Sequence variants of a minibinder against a Deinococcus DinB-like protein

A phenylalanine near the N terminus of the target, a DinB-like domain-containing protein from Deinococcus, is the most distinctive residue of the site, with side chains from two helices of a 69-residue minibinder gathered around it. All structures here are predicted, and all differences in binding are computed rather than measured.

Target sequence: MAALRAFYPTSEVALAQLHREIDAFEQALHGAAPHWGTRMPGRDWTPAQEAEHTILVNEGTAKLARLLLSERPLRETAPQEGRTENGRRLAPPGTEPGPEQPLETLLARNAATRALLAGVQADPNPDRTFPHPFMGNIDALDWLRMAAWHTRHHRKTLQAGVDRLTAGERTED

Starting binder: MSARDRMKPADGAEASFHVRQKRLLERMLAANPGDEHKSEFIRGLIDYASDEIEFYARRNGYTAEEAEQ

Predicted starting complex, target first:
């Protein structure tokens, strides 16, 4: 977390970077269209599956950030299956892709997430946190920093996989 | 005198910051974090720093390699 906070030191910088990565991800989705349902070389997922996973995480992160920035109580809900009470919701098994969705559907979902994040201001608040699977209890600003990292990570994965498919590489394990 | 010292001052400061962060992250990765998730996270941060260094280098007429020296 320390390096990510150093890269994105304020709400303004972090949100600007997250919006930039969401926009770059949209362009990567357009570039993936020719190979949408073809499993990428060396991976278990198709471009459609990579995209849905990324969008599911961002949808969940946007909703969680809005909750953390509100005055609503942070009541514990039933743990998600396969998660301990370190994970409340919005992240773990619910981010696996389901049946393939059309490109247009995922583009619309990505745009809706961008709109949900428009105008968000997320100052540091150590008193309002939610457990992250790998980073411990982090506030809304850190969740948004992680979303920028995660969106970039899957964009790079998607672009590399699509480039290999365009080059004619096979989908061997 | 590095290429970063020859950039516009604001760009040189940004490139130098990202070089320092990248070097720190490379040391953390080499220290064998023992967790593939942690290693993947650190590699993503290194990749981000590399792209930022390249951005400031190119707008000042340098390669990424020149800016990292």

This residue, target F7, touches F17, H18, Q21 and L25 of binder helix 1, and L45, Y48 and A49 of helix 2. Nearby, binder F41 rests against target L4, M135, M146 and W149, while binder D47 and D51 form salt bridges with target R152 and K156. Each variant is made from and compared with the best design so far, called the parent sequence. All changes are in the binder.

(1) L45I+Y48I+D51N seems to diminish predicted affinity greatly. In the parent sequence, L45 lies against target L4, F7 and W149, Y48 meets target F7, Y8 and R152, and D51 pairs with the target's basic residues. The variant has no reliable pose. Losing an aromatic ring and a charge while adding β-branched residues to helix 2 could account for this.

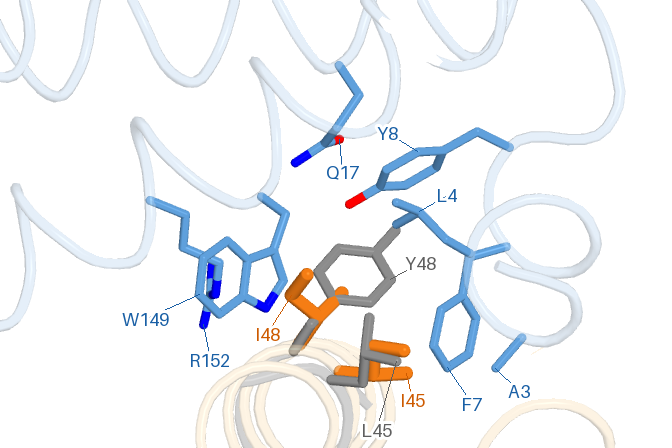
Y48I and L45I on the earlier pose, with old side chains gray, new ones orange, and target residues including F7, Y8 and W149 blue. Throughout, dashed lines are the polar contacts of just the one model drawn; some don't hold up in repeat predictions, and the text doesn't count them.

(2) The L45V+D47Y+D51Y variant may well bind far less tightly than the parent sequence, according to the prediction. The binder adopts a different pose, with Y47 on target Q80, F130, P131 and P133, Y51 on target T77 and F130, and V45 only grazing the surface. Tyrosine cannot replace the salt bridges to target R152 and K156, and valine offers less nonpolar surface than leucine, so the original site probably loses its hold.

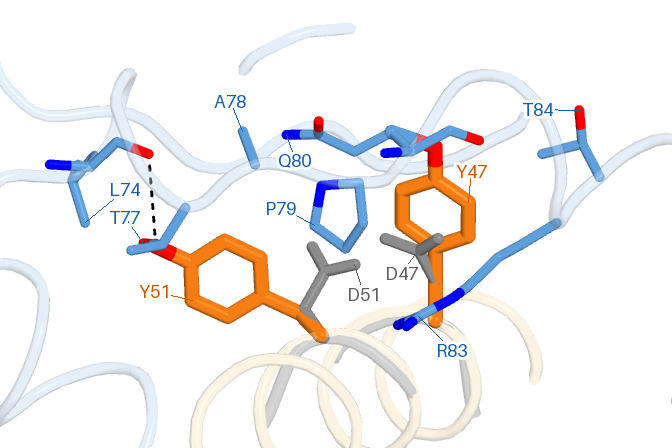
D51Y and D47Y near target T77, P79 and Q80, with the old binder laid onto the new pose.

(3) For P33A+E36L+R43E, computed binding to the target is higher. Position 33 lies in a loop and positions 36 and 43 in helix 2, and none has a persistent target contact before or after. Their contacts therefore do not explain the gain, though an effect on the binder's own fold is possible. This variant becomes the parent sequence.

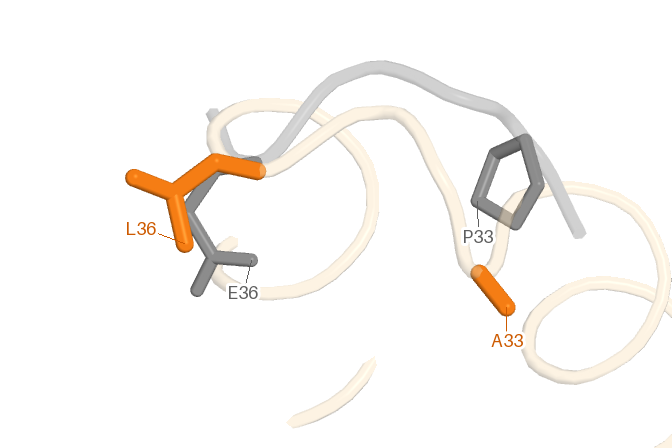
E36L and P33A, with no target residue close enough to be drawn.

(4) Modelling of A33G+H37D+S39D against the target places it below the parent sequence. H37, early in helix 2, leans on target F134, whereas D37 turns to target R89, forming a salt bridge and a hydrogen bond to its backbone. Positions 33 and 39 stay out of contact. A more flexible loop and aspartate's low helix propensity may outweigh the new polar bonds.

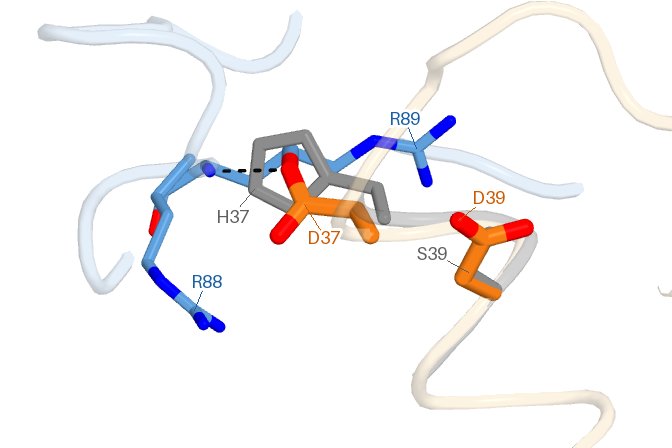
H37D and S39D on the new pose, with target R88 and R89.

(5) After F17V+E40Q+D47N, the binder is expected to show a large loss in affinity. The changes remove the ring that covers target A6 and F7, neutralize the side chain beside target H153, and take away a charge that pairs with target R152 and K156. No dependable pose remains. Amides keep roughly the shape of the acids, which suggests that lost charge, the lost ring or both are responsible.

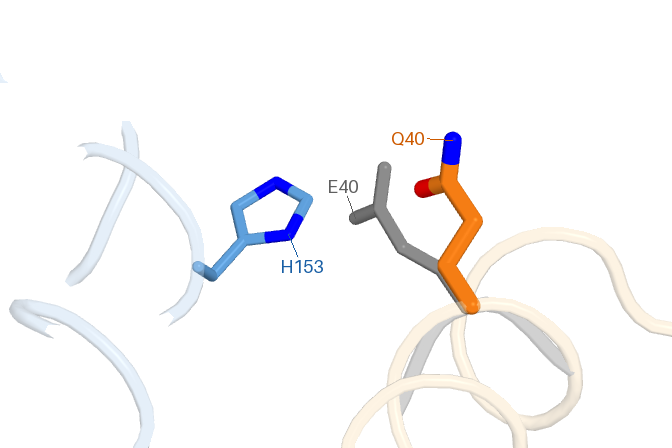
E40Q on the earlier pose, beside target H153.

(6) It would seem that H18L+H37S+Q69R leaves predicted affinity about where it was. L18 touches target F7 as the histidine does, S37 trades contact with target F134 for a hydrogen bond to target R89, and the terminal residue stays unengaged. Neither histidine appears indispensable, although opposing effects could cancel. The parent sequence is kept.

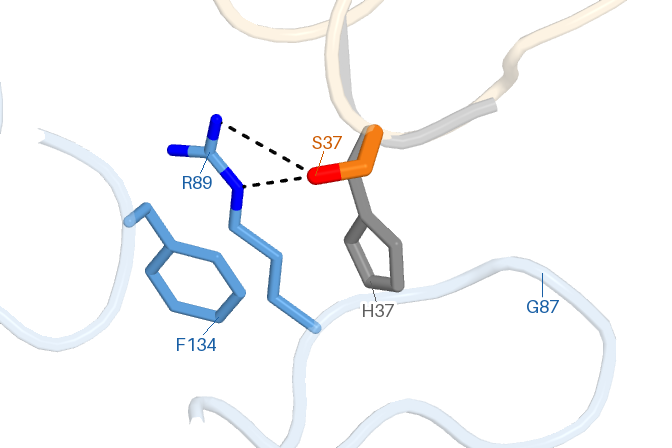
H37S on the new pose, with target G87, R89 and F134.

(7) G44E+A49V+D51E seems to reduce modelled affinity sharply. In helix 2, G44 only brushes target W149 and R152, while E44 presses on target W149 and H153 and hydrogen-bonds to the latter. V49 still meets target F7, and E51 keeps the salt bridges. However, the pose shifts: binder F17 leaves target A6, binder L25 leaves target F7, and binder H37 moves from target F134 to G87. The larger side chains plausibly lever the binder out of its close fit.

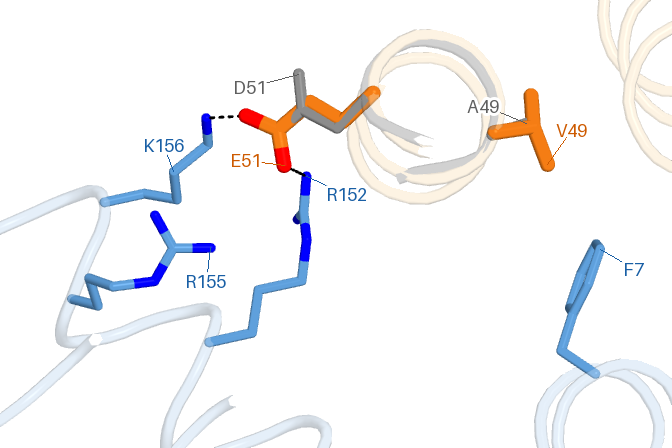
D51E and A49V on the new pose, with target F7, R152 and K156.

(8) The R23A+G44E+A64V variant is predicted to bind much less tightly than the parent sequence. It cannot be placed on the target with confidence. R23 in helix 1 and A64 in helix 3 have no lasting target contact to lose, so suspicion falls on G44E, although it is not isolated. Glycine may let helix 2 approach target W149 more closely than a side chain allows.

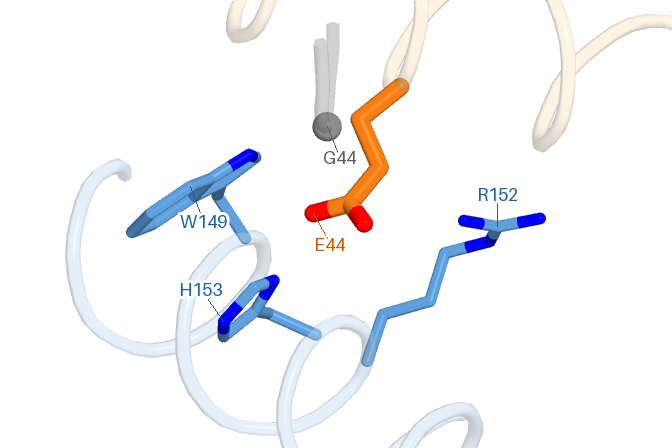
G44E with target W149, R152 and H153.

(9) For L25Y+H37V+F41S, predicted binding is far lower. In the parent sequence, L25 contacts target F7, H37 contacts target F134, and F41 covers the nonpolar patch around target M146 and W149. The variant finds no settled pose. A small, polar serine would leave that patch largely bare, a likely cause, though tyrosine at position 25 might also crowd target F7.

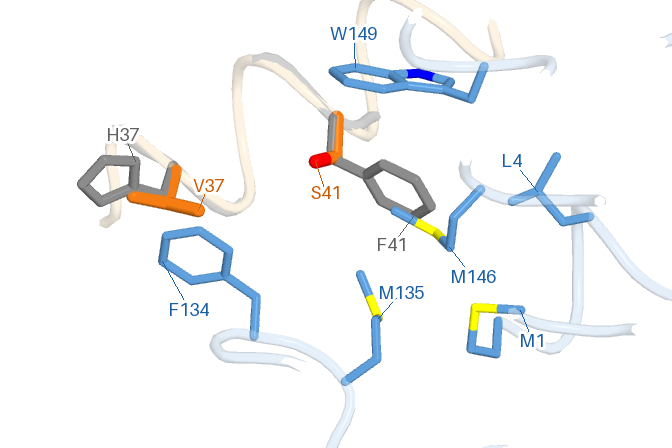
F41S and H37V on the earlier pose, with target L4, F134, M135, M146 and W149.

(10) The prediction for F41Y+L45F+A49R places it far below the parent sequence. All three positions lie on the nonpolar face of helix 2, which meets target L4, F7 and W149. The changes bring a hydroxyl, a larger ring and a long cation to a surface that probably has little room or polar partnership to offer. With no trustworthy pose, their effects remain conjectural.

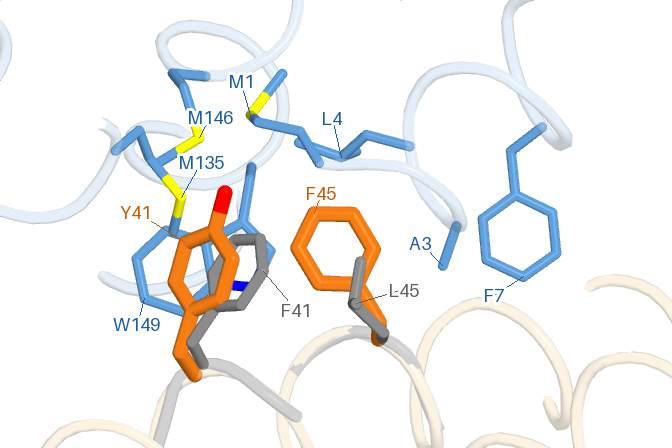
F41Y and L45F on the earlier pose, with target L4, F7, M146 and W149.

(11) After F17A+G44V+Y48T, the binder shows a steep loss in computed affinity. The parent sequence sets F17 against target A6 and F7, and Y48 against target F7, Y8, Q17 and R152, whereas the variant has no well-defined placement. Removing both rings would uncover part of target F7, and valine adds bulk where glycine skims target W149.

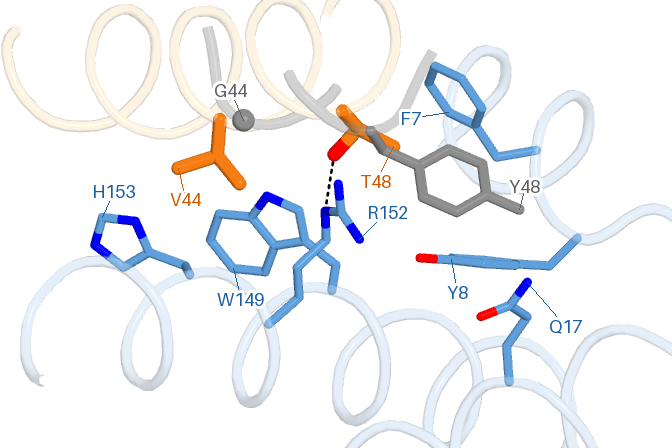
Y48T and G44V with target F7, Y8, W149 and R152.

(12) It would seem that R20A+L24R+Y48W leaves predicted affinity much lower. Of the original residues, only Y48 steadily touches the target, and no convincing pose emerges for the variant. Tryptophan may be too broad for the space by target F7, Y8 and R152. Alternatively, replacing L24 with a charged residue may disturb the packing of helix 1 within the binder.

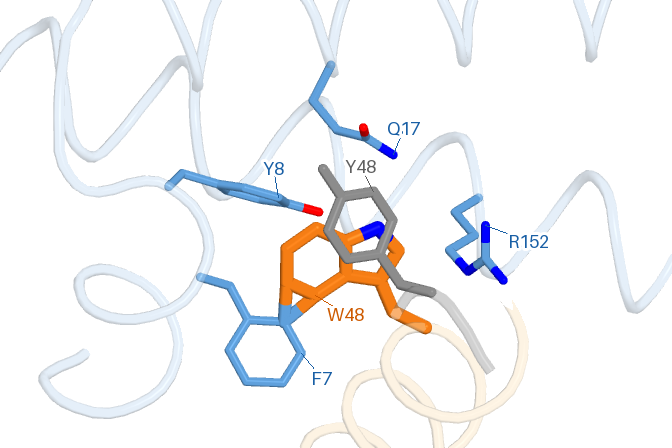
Y48W with target F7, Y8, Q17 and R152.

(13) L25P+Y48D+A49K seems to weaken modelled binding severely. Each original residue contacts target F7, and the variant's position on the target is uncertain. Proline lacks the backbone amide hydrogen that a helix uses and probably distorts helix 1, while aspartate and lysine put charges where the target presents an aromatic ring.

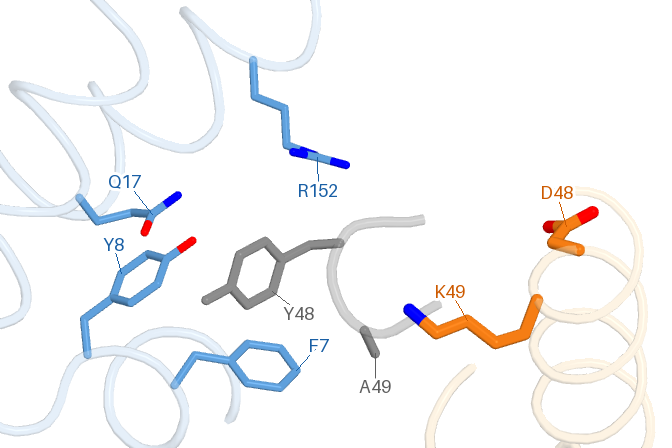
Y48D and A49K on the earlier pose, with target F7, Y8 and R152.

(14) The H37D+F41E+Y48W variant may well bind far more weakly than the parent sequence, as modelled. The changes affect the partners of target F134, of the patch around target M146, and of target F7 and Y8, and no secure pose results. Burying glutamate among leucine, methionine and tryptophan should be costly. Still, H37D and Y48W each occur in another weakened variant, so F41E cannot take sole blame.

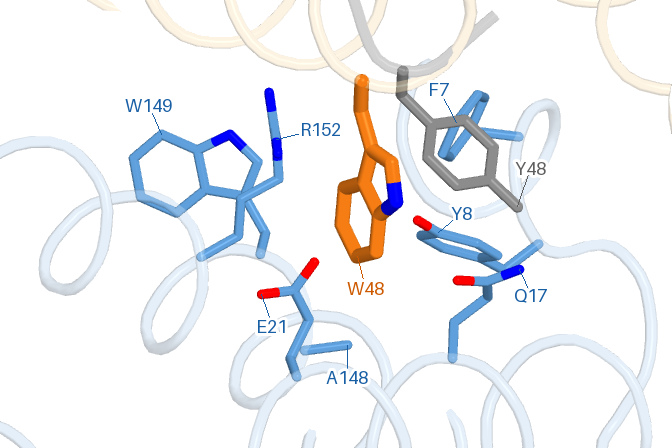
Y48W with target F7, Y8, Q17, W149 and R152.

(15) For F41Y+D47Y+D51V, computed binding is much lower. Both aspartates that pair with target R152 and K156 are gone, and the variant has no reliable pose. As in variant 2, the result is consistent with a need for negative charge here. The hydroxyl added at position 41 may also be poorly accommodated among the target's methionines.

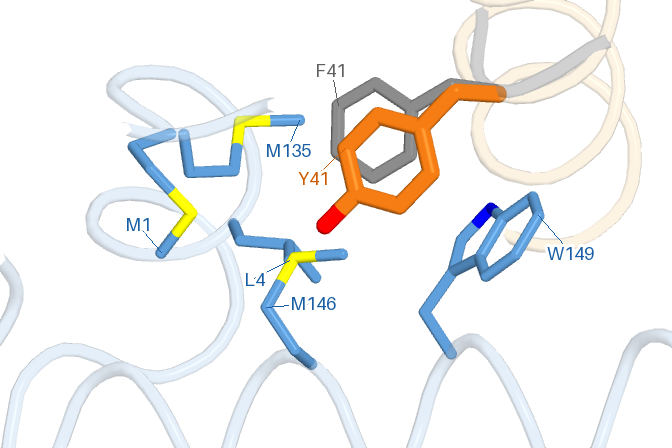
F41Y on the earlier pose, with target L4, M135, M146 and W149.

(16) Modelling of E40Y+G44E+Y48F places it far below the parent sequence. E40 and G44 normally face target H153 and W149, respectively, and both become bulkier, while position 48 keeps its ring but loses its hydroxyl. No clear pose is found. G44E is shared with variants 7 and 8, making crowding a reasonable inference and leaving the value of the hydroxyl unresolved.

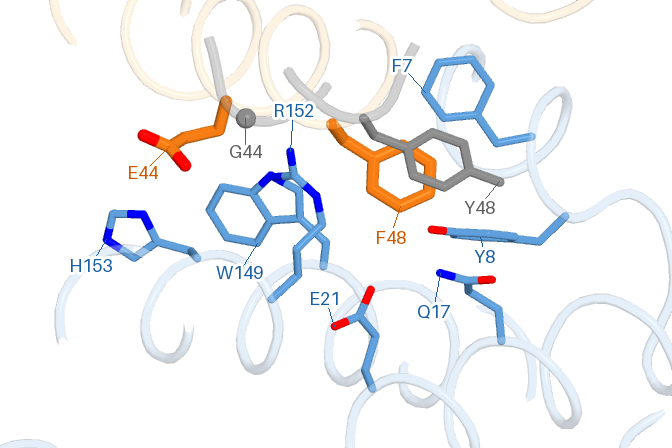
Y48F and G44E with target F7, Y8, W149, R152 and H153.

(17) After M28E+K38M+F55V, the binder is predicted to show a gain in affinity over the parent sequence. K38 in helix 2 has no stable contact, whereas M38 lightly touches target M135. Positions 28 and 55 remain off the interface, and binder L25 gains contact with target A3. Methionine may suit the rim of the nonpolar patch better than lysine, but these small differences do not establish which change helps. All three are kept.

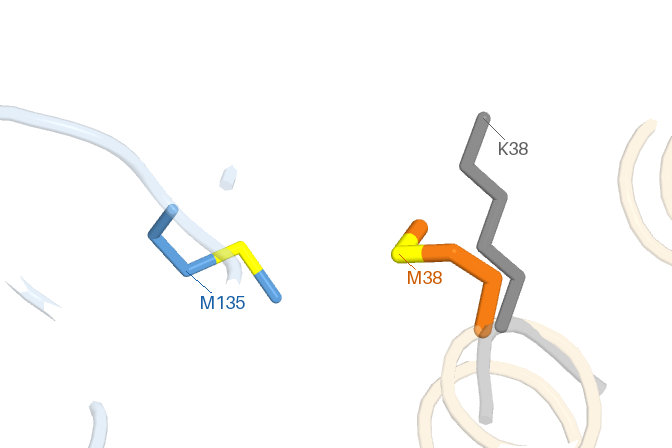
K38M beside target M135.

The best design is variant 17, which carries M28E+P33A+E36L+K38M+R43E+F55V and is predicted to bind far better than the starting binder.

Final sequence: MSARDRMKPADGAEASFHVRQKRLLERELAANAGDLHMSEFIEGLIDYASDEIEVYARRNGYTAEEAEQ

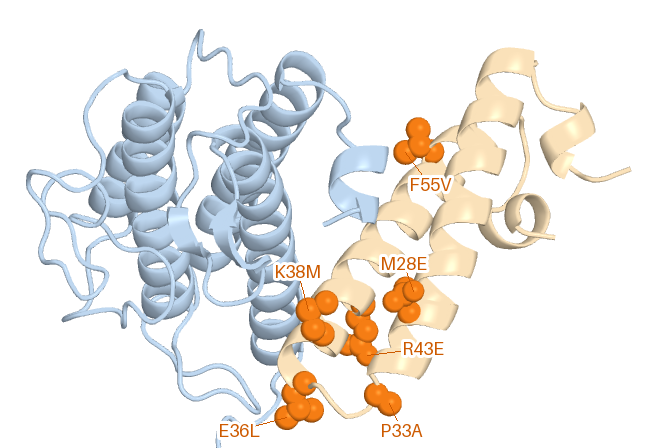
The final complex, with the target pale blue, the binder pale orange, and side chains that differ from the start as orange spheres.

The predictions favor a binder with a closely fitted nonpolar face: phenylalanine at 41 against target L4, M135, M146 and W149, leucine at 45 against target L4, F7 and W149, and tyrosine at 48 against target F7, Y8 and R152. Binder F17, Q21, L25 and a small residue at 49 help enclose target F7. They also favor glycine at 44 and aspartates at 47 and 51, opposite target R152 and K156. Because the changes come in groups, these preferences are inferred. Binder positions 18 and 37 appear to allow some variation, and the predicted gains come from changes outside the main contacts. The features to avoid are added bulk at 44 or 49, polar or ill-fitting replacements on the nonpolar face, proline within a helix, and loss of the acidic pair.